# Fitting a helical minibinder to a pilus formation protein domain

A β-strand surface rich in serine, threonine and glycine poses an awkward chemical problem. Its small side chains offer little to grip, and any hydroxyl or backbone group that a binder covers gives up hydrogen bonds to water. Here such a surface, dotted with larger hydrophobic residues, belongs to a pilus formation protein N-terminal domain-containing protein from the Bacteroidota/Chlorobiota group. All the structures and binding effects that follow are computed, and none has been measured.

Target sequence: MRKQRMAYTRSLCGRPVLAATLLVASMGVVQRAAAQVYGSDSHTVTVTVATINVIQVSAGSVSLTITGAGVVAGQDQMSVVDQSTSLLWGTNSSNRKITVSTNLVGALFTLRLVALNPTQGTAMPEVVLSTVANDLLVNVGRTSGSCMLRYTGVALASQGTGTDSHTVTFTISN

The starting binder, 81 residues in three helices: QSEEEEKEIEEIIEELMKPFKELLKAGSGKEKQKFFEKFQKKLQETLKKRGPKMSGEFFAKFLVRFYQRMKEEIEKEKKKQ

Each new design is made from the best one so far, the working design, and compared with it.

## Around target Leu88 and the strand through Ser144

The design carrying K7E/M70L is predicted to bind more tightly, and it becomes the working design. Binder position 7, in helix 1, makes no lasting target contact as lysine or glutamate. In helix 3, Leu70 rests against target Leu88 just as Met70 does, while binder Lys32 and Lys71 lose their contacts. A less flexible leucine may suit this hydrophobic spot, but the contacts show no clear gain, and neither replacement can be credited alone.

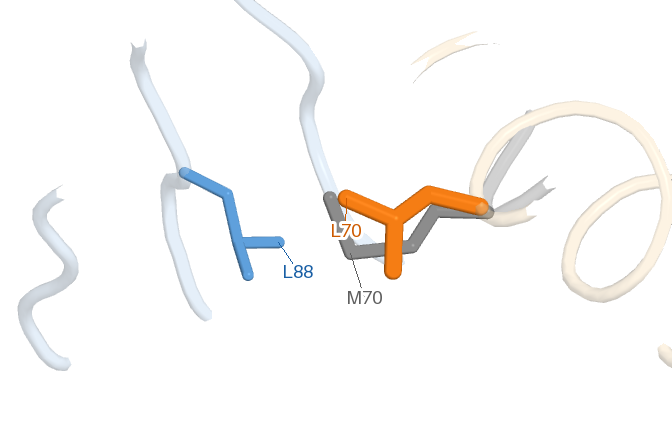
M70L beside target Leu88, with the old side chain in gray, the new one in orange and target residues in blue. Here and below, any dashes link polar atoms that lie close in one sampled model; the text goes by what most predictions agree on, which may be fewer bonds.

L47A/S55I is far inferior by the score and is set aside. In the working design, Leu47 of helix 2 lies against target Ser144, and Ser55, in the following loop, grazes target Arg142. The variant cannot be placed reliably on the target. Shortening one side chain or putting a branched hydrocarbon in the loop could each be responsible.

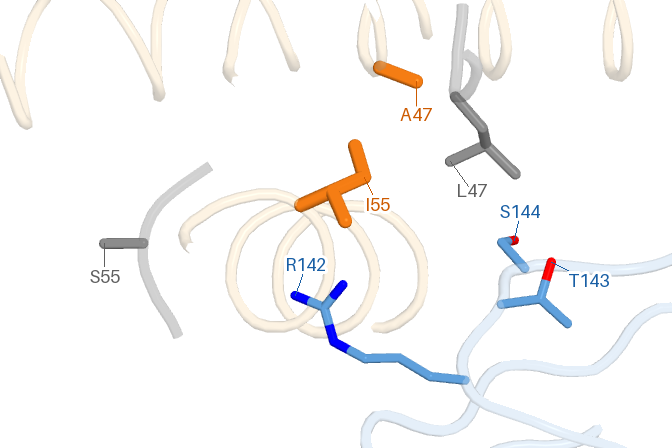
L47A/S55I laid onto the earlier design's pose, near target Arg142, Thr143 and Ser144.

With F36I, predicted binding is much weaker, so the phenylalanine stays. From helix 2 its ring spreads over target Ser86, Ser146, Cys147 and Met148, whereas the isoleucine variant has no dependable binding position. Isoleucine is hydrophobic too, but it is shorter and branches next to the backbone, so it probably cannot reach across this patch.

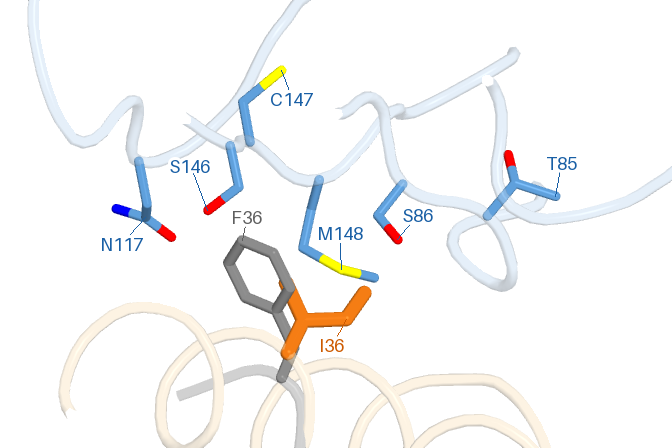
F36I laid onto the earlier design's pose, with target Ser86, Ser146, Cys147 and Met148.

F62Y is superior by the score and is carried forward. Phe62, in binder helix 3, only brushes target Ser144; the tyrosine both packs against that serine and hydrogen-bonds to it. Nearby, binder Leu43 gains contact with target Gly145, while binder Tyr67 loses its contact with target Gln56 and its bond to the Gly90 backbone. The likely benefit is that the ring stays and the serine gains a polar partner.

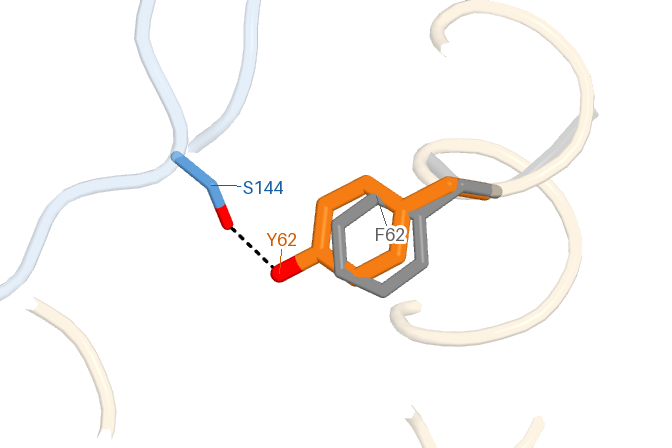
F62Y next to target Ser144.

## The face beneath helix 3

L63M is predicted to bind far more weakly and is dropped. Binder Leu63 sits over target Ile52, Gly90, Thr91 and Asn92, and with methionine there no convincing complex emerges. Since both residues are hydrophobic and similar in volume, I suspect shape: the compact fork of leucine may fill the space over the glycine in a way that an unbranched chain cannot.

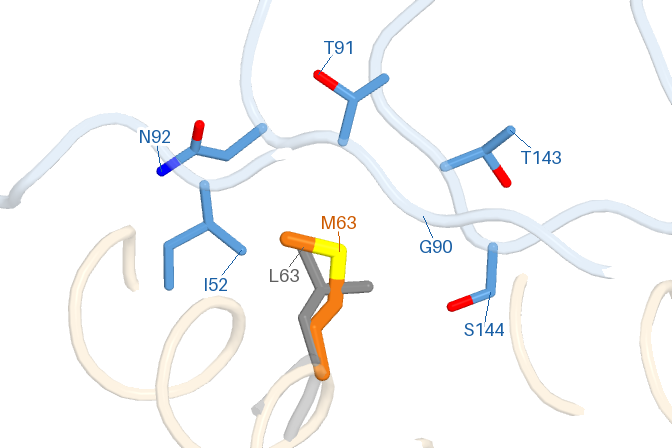
L63M among target Ile52, Gly90, Thr91 and Asn92.

By the score, F59T/L63A/Y67R is also far inferior, and it goes no further. These positions occupy successive turns of binder helix 3. Phe59 covers target Asn92, Arg142 and Thr143, and Leu63 occupies the patch just described. Tyr67 lies along target Val54, Leu88, Trp89 and Gly90, hydrogen-bonding to Ser144 and the Trp89 backbone. The variant has no trustworthy placement, plausibly because so much packing surface disappears at once, though the blame cannot be divided.

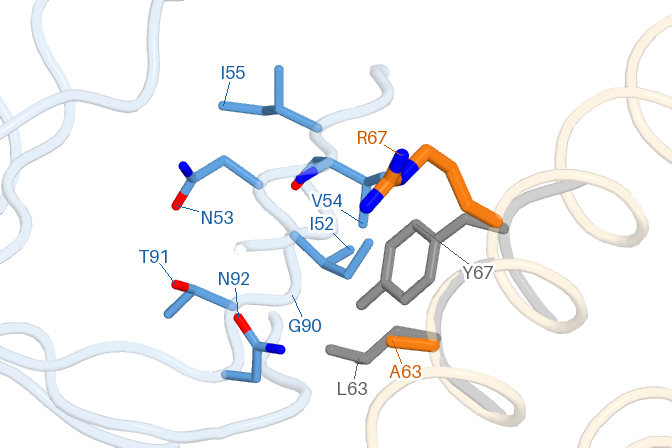
L63A and Y67R laid onto the earlier design's pose, near target Ile52, Val54, Gly90, Thr91 and Asn92.

Y67D is predicted to bind more tightly, making it the new working design. The aspartate keeps the contact with target Val54, gives up the tyrosine's other interactions and hydrogen-bonds to target Gln56. Elsewhere, binder Leu24 meets target Ser58 and binder Phe66 meets target Ser144, while Leu47, Met54 and Val64 of the binder lose contacts. Perhaps the smaller residue lets the helices settle differently. A long roster of contacts evidently does not make a side chain the best choice.

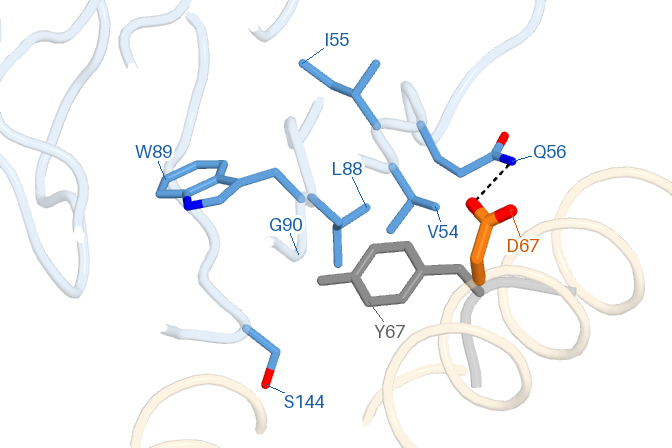
Y67D with target Val54, Gln56, Leu88, Trp89, Gly90 and Ser144.

## Between helix 2 and the strand from Ser144 to Met148

F36M leaves predicted binding about the same, and the working design keeps Phe36. The ring at this stage touches target Cys147 and Met148; methionine reaches both, along with Ser86 and Ser146, and binder Lys71 picks up target Gln56. Set beside the isoleucine result, this suggests that the position needs hydrophobic reach and can do without aromaticity.

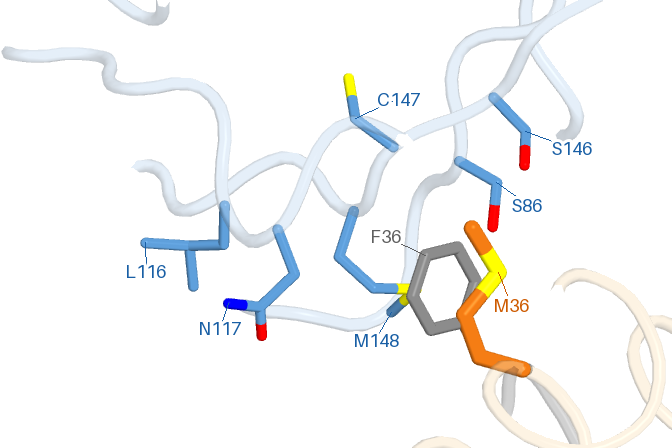
F36M against target Ser86, Ser146, Cys147 and Met148.

The combination L43N/Q44G/Y62F is predicted to bind much more weakly and is discarded. In the working design, Leu43 covers target Ser144 and Gly145, Gln44 leans on target Thr119, and Tyr62 bonds to target Ser144. The variant's placement is too uncertain to read contacts from. Earlier designs dock with Phe62, so I suspect the polar residue at 43 or the helix-destabilizing glycine at 44, but neither is isolated.

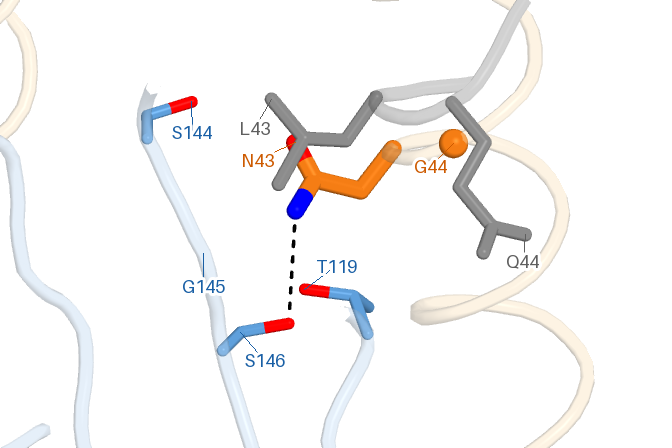
L43N and Q44G near target Thr119, Ser144, Gly145 and Ser146.

Y62R comes out far inferior by the score, and Tyr62 is retained. No credible complex is found with arginine replacing the ring that packs on and bonds to target Ser144. Arginine can donate hydrogen bonds, but it is flexible and costly to bury. As phenylalanine is tolerated and tyrosine preferred, the ring appears to be the basic need and the hydroxyl a refinement.

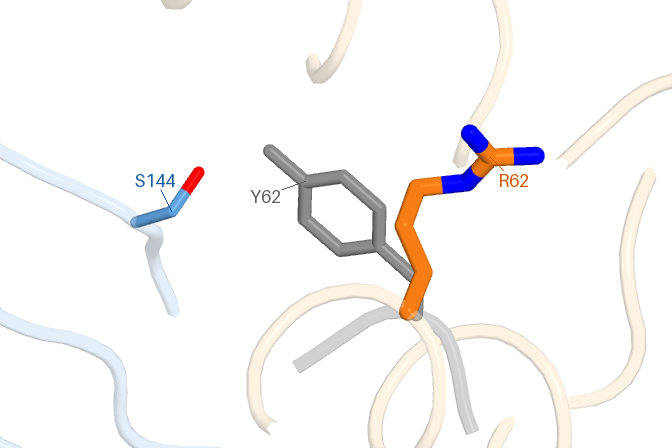
Y62R laid onto the earlier design's pose, beside target Ser144.

Q33M makes essentially no difference to the score and is not kept. Gln33, in binder helix 2, skims target Gln83, Asn117 and Met148, and the methionine settles against Met148. The pairing is chemically reasonable, but it may be too peripheral to matter.

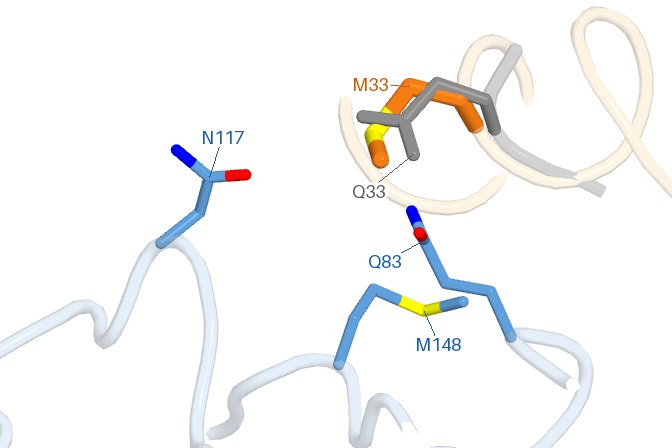
Q33M near target Gln83, Asn117 and Met148.

## The flanks, from target Ser58 to Arg142

Weaker binding is predicted for V64F/I74M, which is left behind. Both replacements are in binder helix 3. Val64 just reaches target Ile52, and the larger phenylalanine finds no stable partner. Met74 keeps the isoleucine's contact with target Ser58 and adds Gln56. Binder Lys71 also meets target Gln56, and the binder's Met54 backbone bonds to target Arg142. These added contacts do not explain the decline; an exposed phenyl ring is one possible cost.

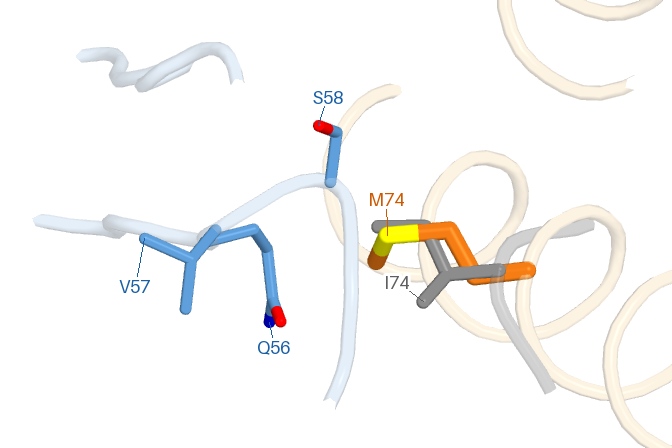
I74M alongside target Gln56, Val57 and Ser58.

L23Y/L47N/G56E is superior by the score and takes over as the working design. In helix 1, Leu23 hardly reaches target Ser86, but Tyr23 packs against it and hydrogen-bonds to target Ser58 and Ser86 and the backbone of Ser84 and Ser86. Leu47, by now only grazing target Thr143 and Ser144, gives way to an asparagine that bonds to both, including the Ser144 backbone. In helix 3, Glu56 turns glycine's faint contact with target Val49 into packing and forms a salt bridge with target Arg142. Binder Leu24 loses target Ser58. Each new side chain supplies a partner for polar target groups, which probably explains the gain, though their shares are unknown.

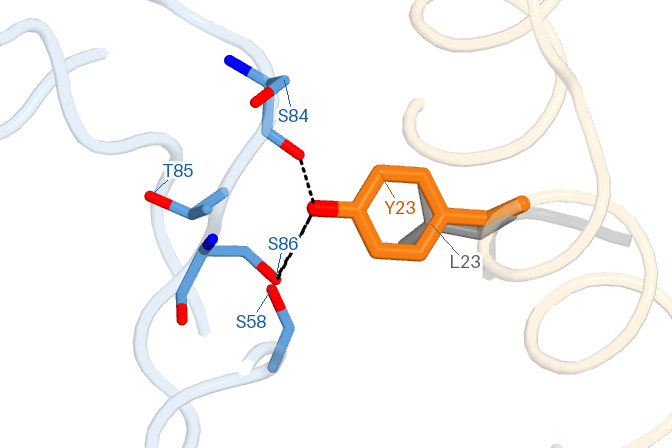
L23Y with target Ser58, Ser84, Thr85 and Ser86.

## The centre and the Ser86 side

For F20I/L63S the prediction is much weaker binding, and the working design stands. Binder Phe20 packs from helix 1 onto target Leu88, while Leu63 covers target Ile52, Gly90 to Asn92, and Ser144. With both side chains shrunk, the binder finds no reliable seat. This agrees with the earlier sensitivity of position 63, although Phe20 may contribute as well.

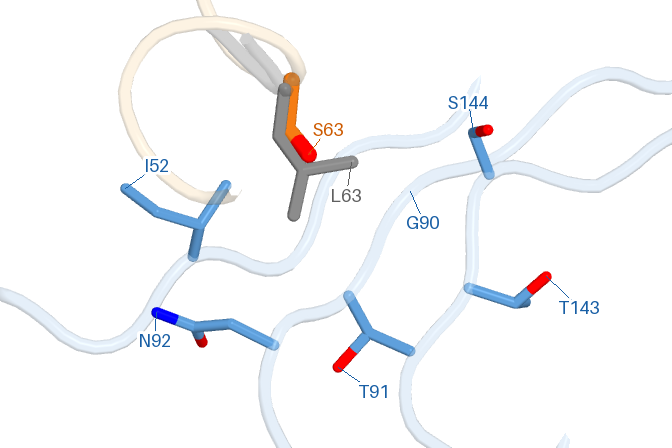
L63S laid onto the earlier design's pose, with target Ile52, Gly90, Thr91, Asn92 and Ser144.

Y23Q is far inferior by the score, so Tyr23 remains. The variant yields no dependable complex to compare with the tyrosine's network around target Ser58, Ser84 and Ser86. Glutamine can hydrogen-bond, but probably lacks the reach and rigidity to do so here. Earlier designs dock with Leu23, so lost hydrogen bonds may be only part of the reason, with hydrophobic bulk mattering too.

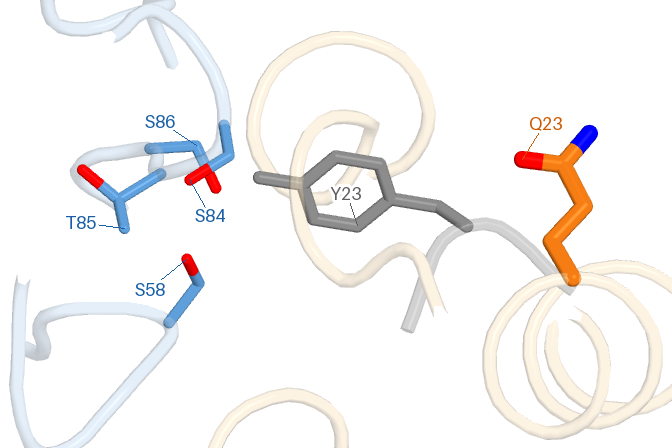
Y23Q laid onto the earlier design's pose, near target Ser58, Ser84, Thr85 and Ser86.

## Along helix 3, from target Val49 to Gly60

E56D/D67N is predicted to bind about as tightly as the working design and is not adopted. Binder Asp56 keeps the salt bridge to target Arg142 but no longer packs on Val49. Binder Asn67 preserves the contact with target Val54 and the bond to Gln56, adding a backbone hydrogen bond to that glutamine, which binder Lys71 now also touches. Unless opposite effects cancel, position 56 tolerates a shorter acid and position 67 needs no charge.

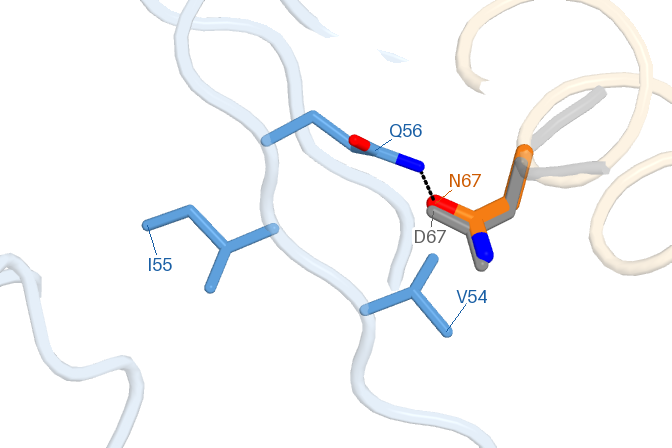
D67N beside target Val54, Ile55 and Gln56.

With K78L the score is practically unchanged, and the lysine stays. Lys78, near the end of binder helix 3, only brushes target Ala59 and Gly60, and leucine makes no persistent contact. There seems to be little here for a hydrophobic side chain to bury itself against.

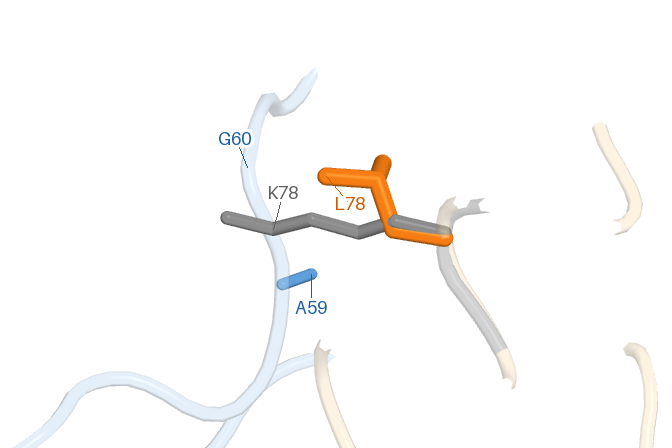
K78L near target Ala59 and Gly60.

## What this surface asks of a binder

The best design overall carries K7E/L23Y/L47N/G56E/F62Y/Y67D/M70L. It is predicted to bind far more tightly than the starting binder, and its interface is modelled with confidence.

Final sequence: QSEEEEEEIEEIIEELMKPFKEYLKAGSGKEKQKFFEKFQKKLQETNKKRGPKMSEEFFAKYLVRFDQRLKEEIEKEKKKQ

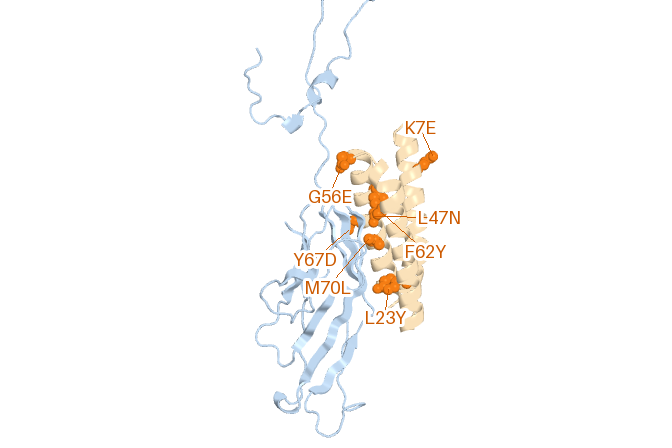
The whole final complex, with the target in pale blue, the binder in pale orange and side chains that differ from the start as orange spheres.

The predictions favor a well-fitted hydrophobic centre. Binder position 63 prefers leucine over target Gly90 and its neighbours, and position 36 needs a far-reaching side chain, phenylalanine or methionine, at target Cys147 and Met148. Binder Phe20, Phe39 and Leu70 gather around target Leu88, while Leu43 and Phe59 cover the stretch from target Arg142 to Gly145, though none of these is tested alone.

Around that centre, they favor partners for the target's polar groups. Tyrosine suits binder position 62, facing target Ser144, and position 23, facing target Ser58 and Ser86. A short polar residue suits binder position 67, by target Gln56. Asn47 at target Thr143 and Ser144, and an acid at binder position 56 opposite target Arg142, are supported as part of a group. The unaltered Gln40 adds hydrogen bonds to target Asn117 and Ser146.

The predictions argue against isoleucine at binder position 36, methionine at 63, arginine at 62, glutamine at 23, and shrinking several central side chains together. Extra hydrophobicity at the rim, at binder positions 33 and 78, brings no predicted gain.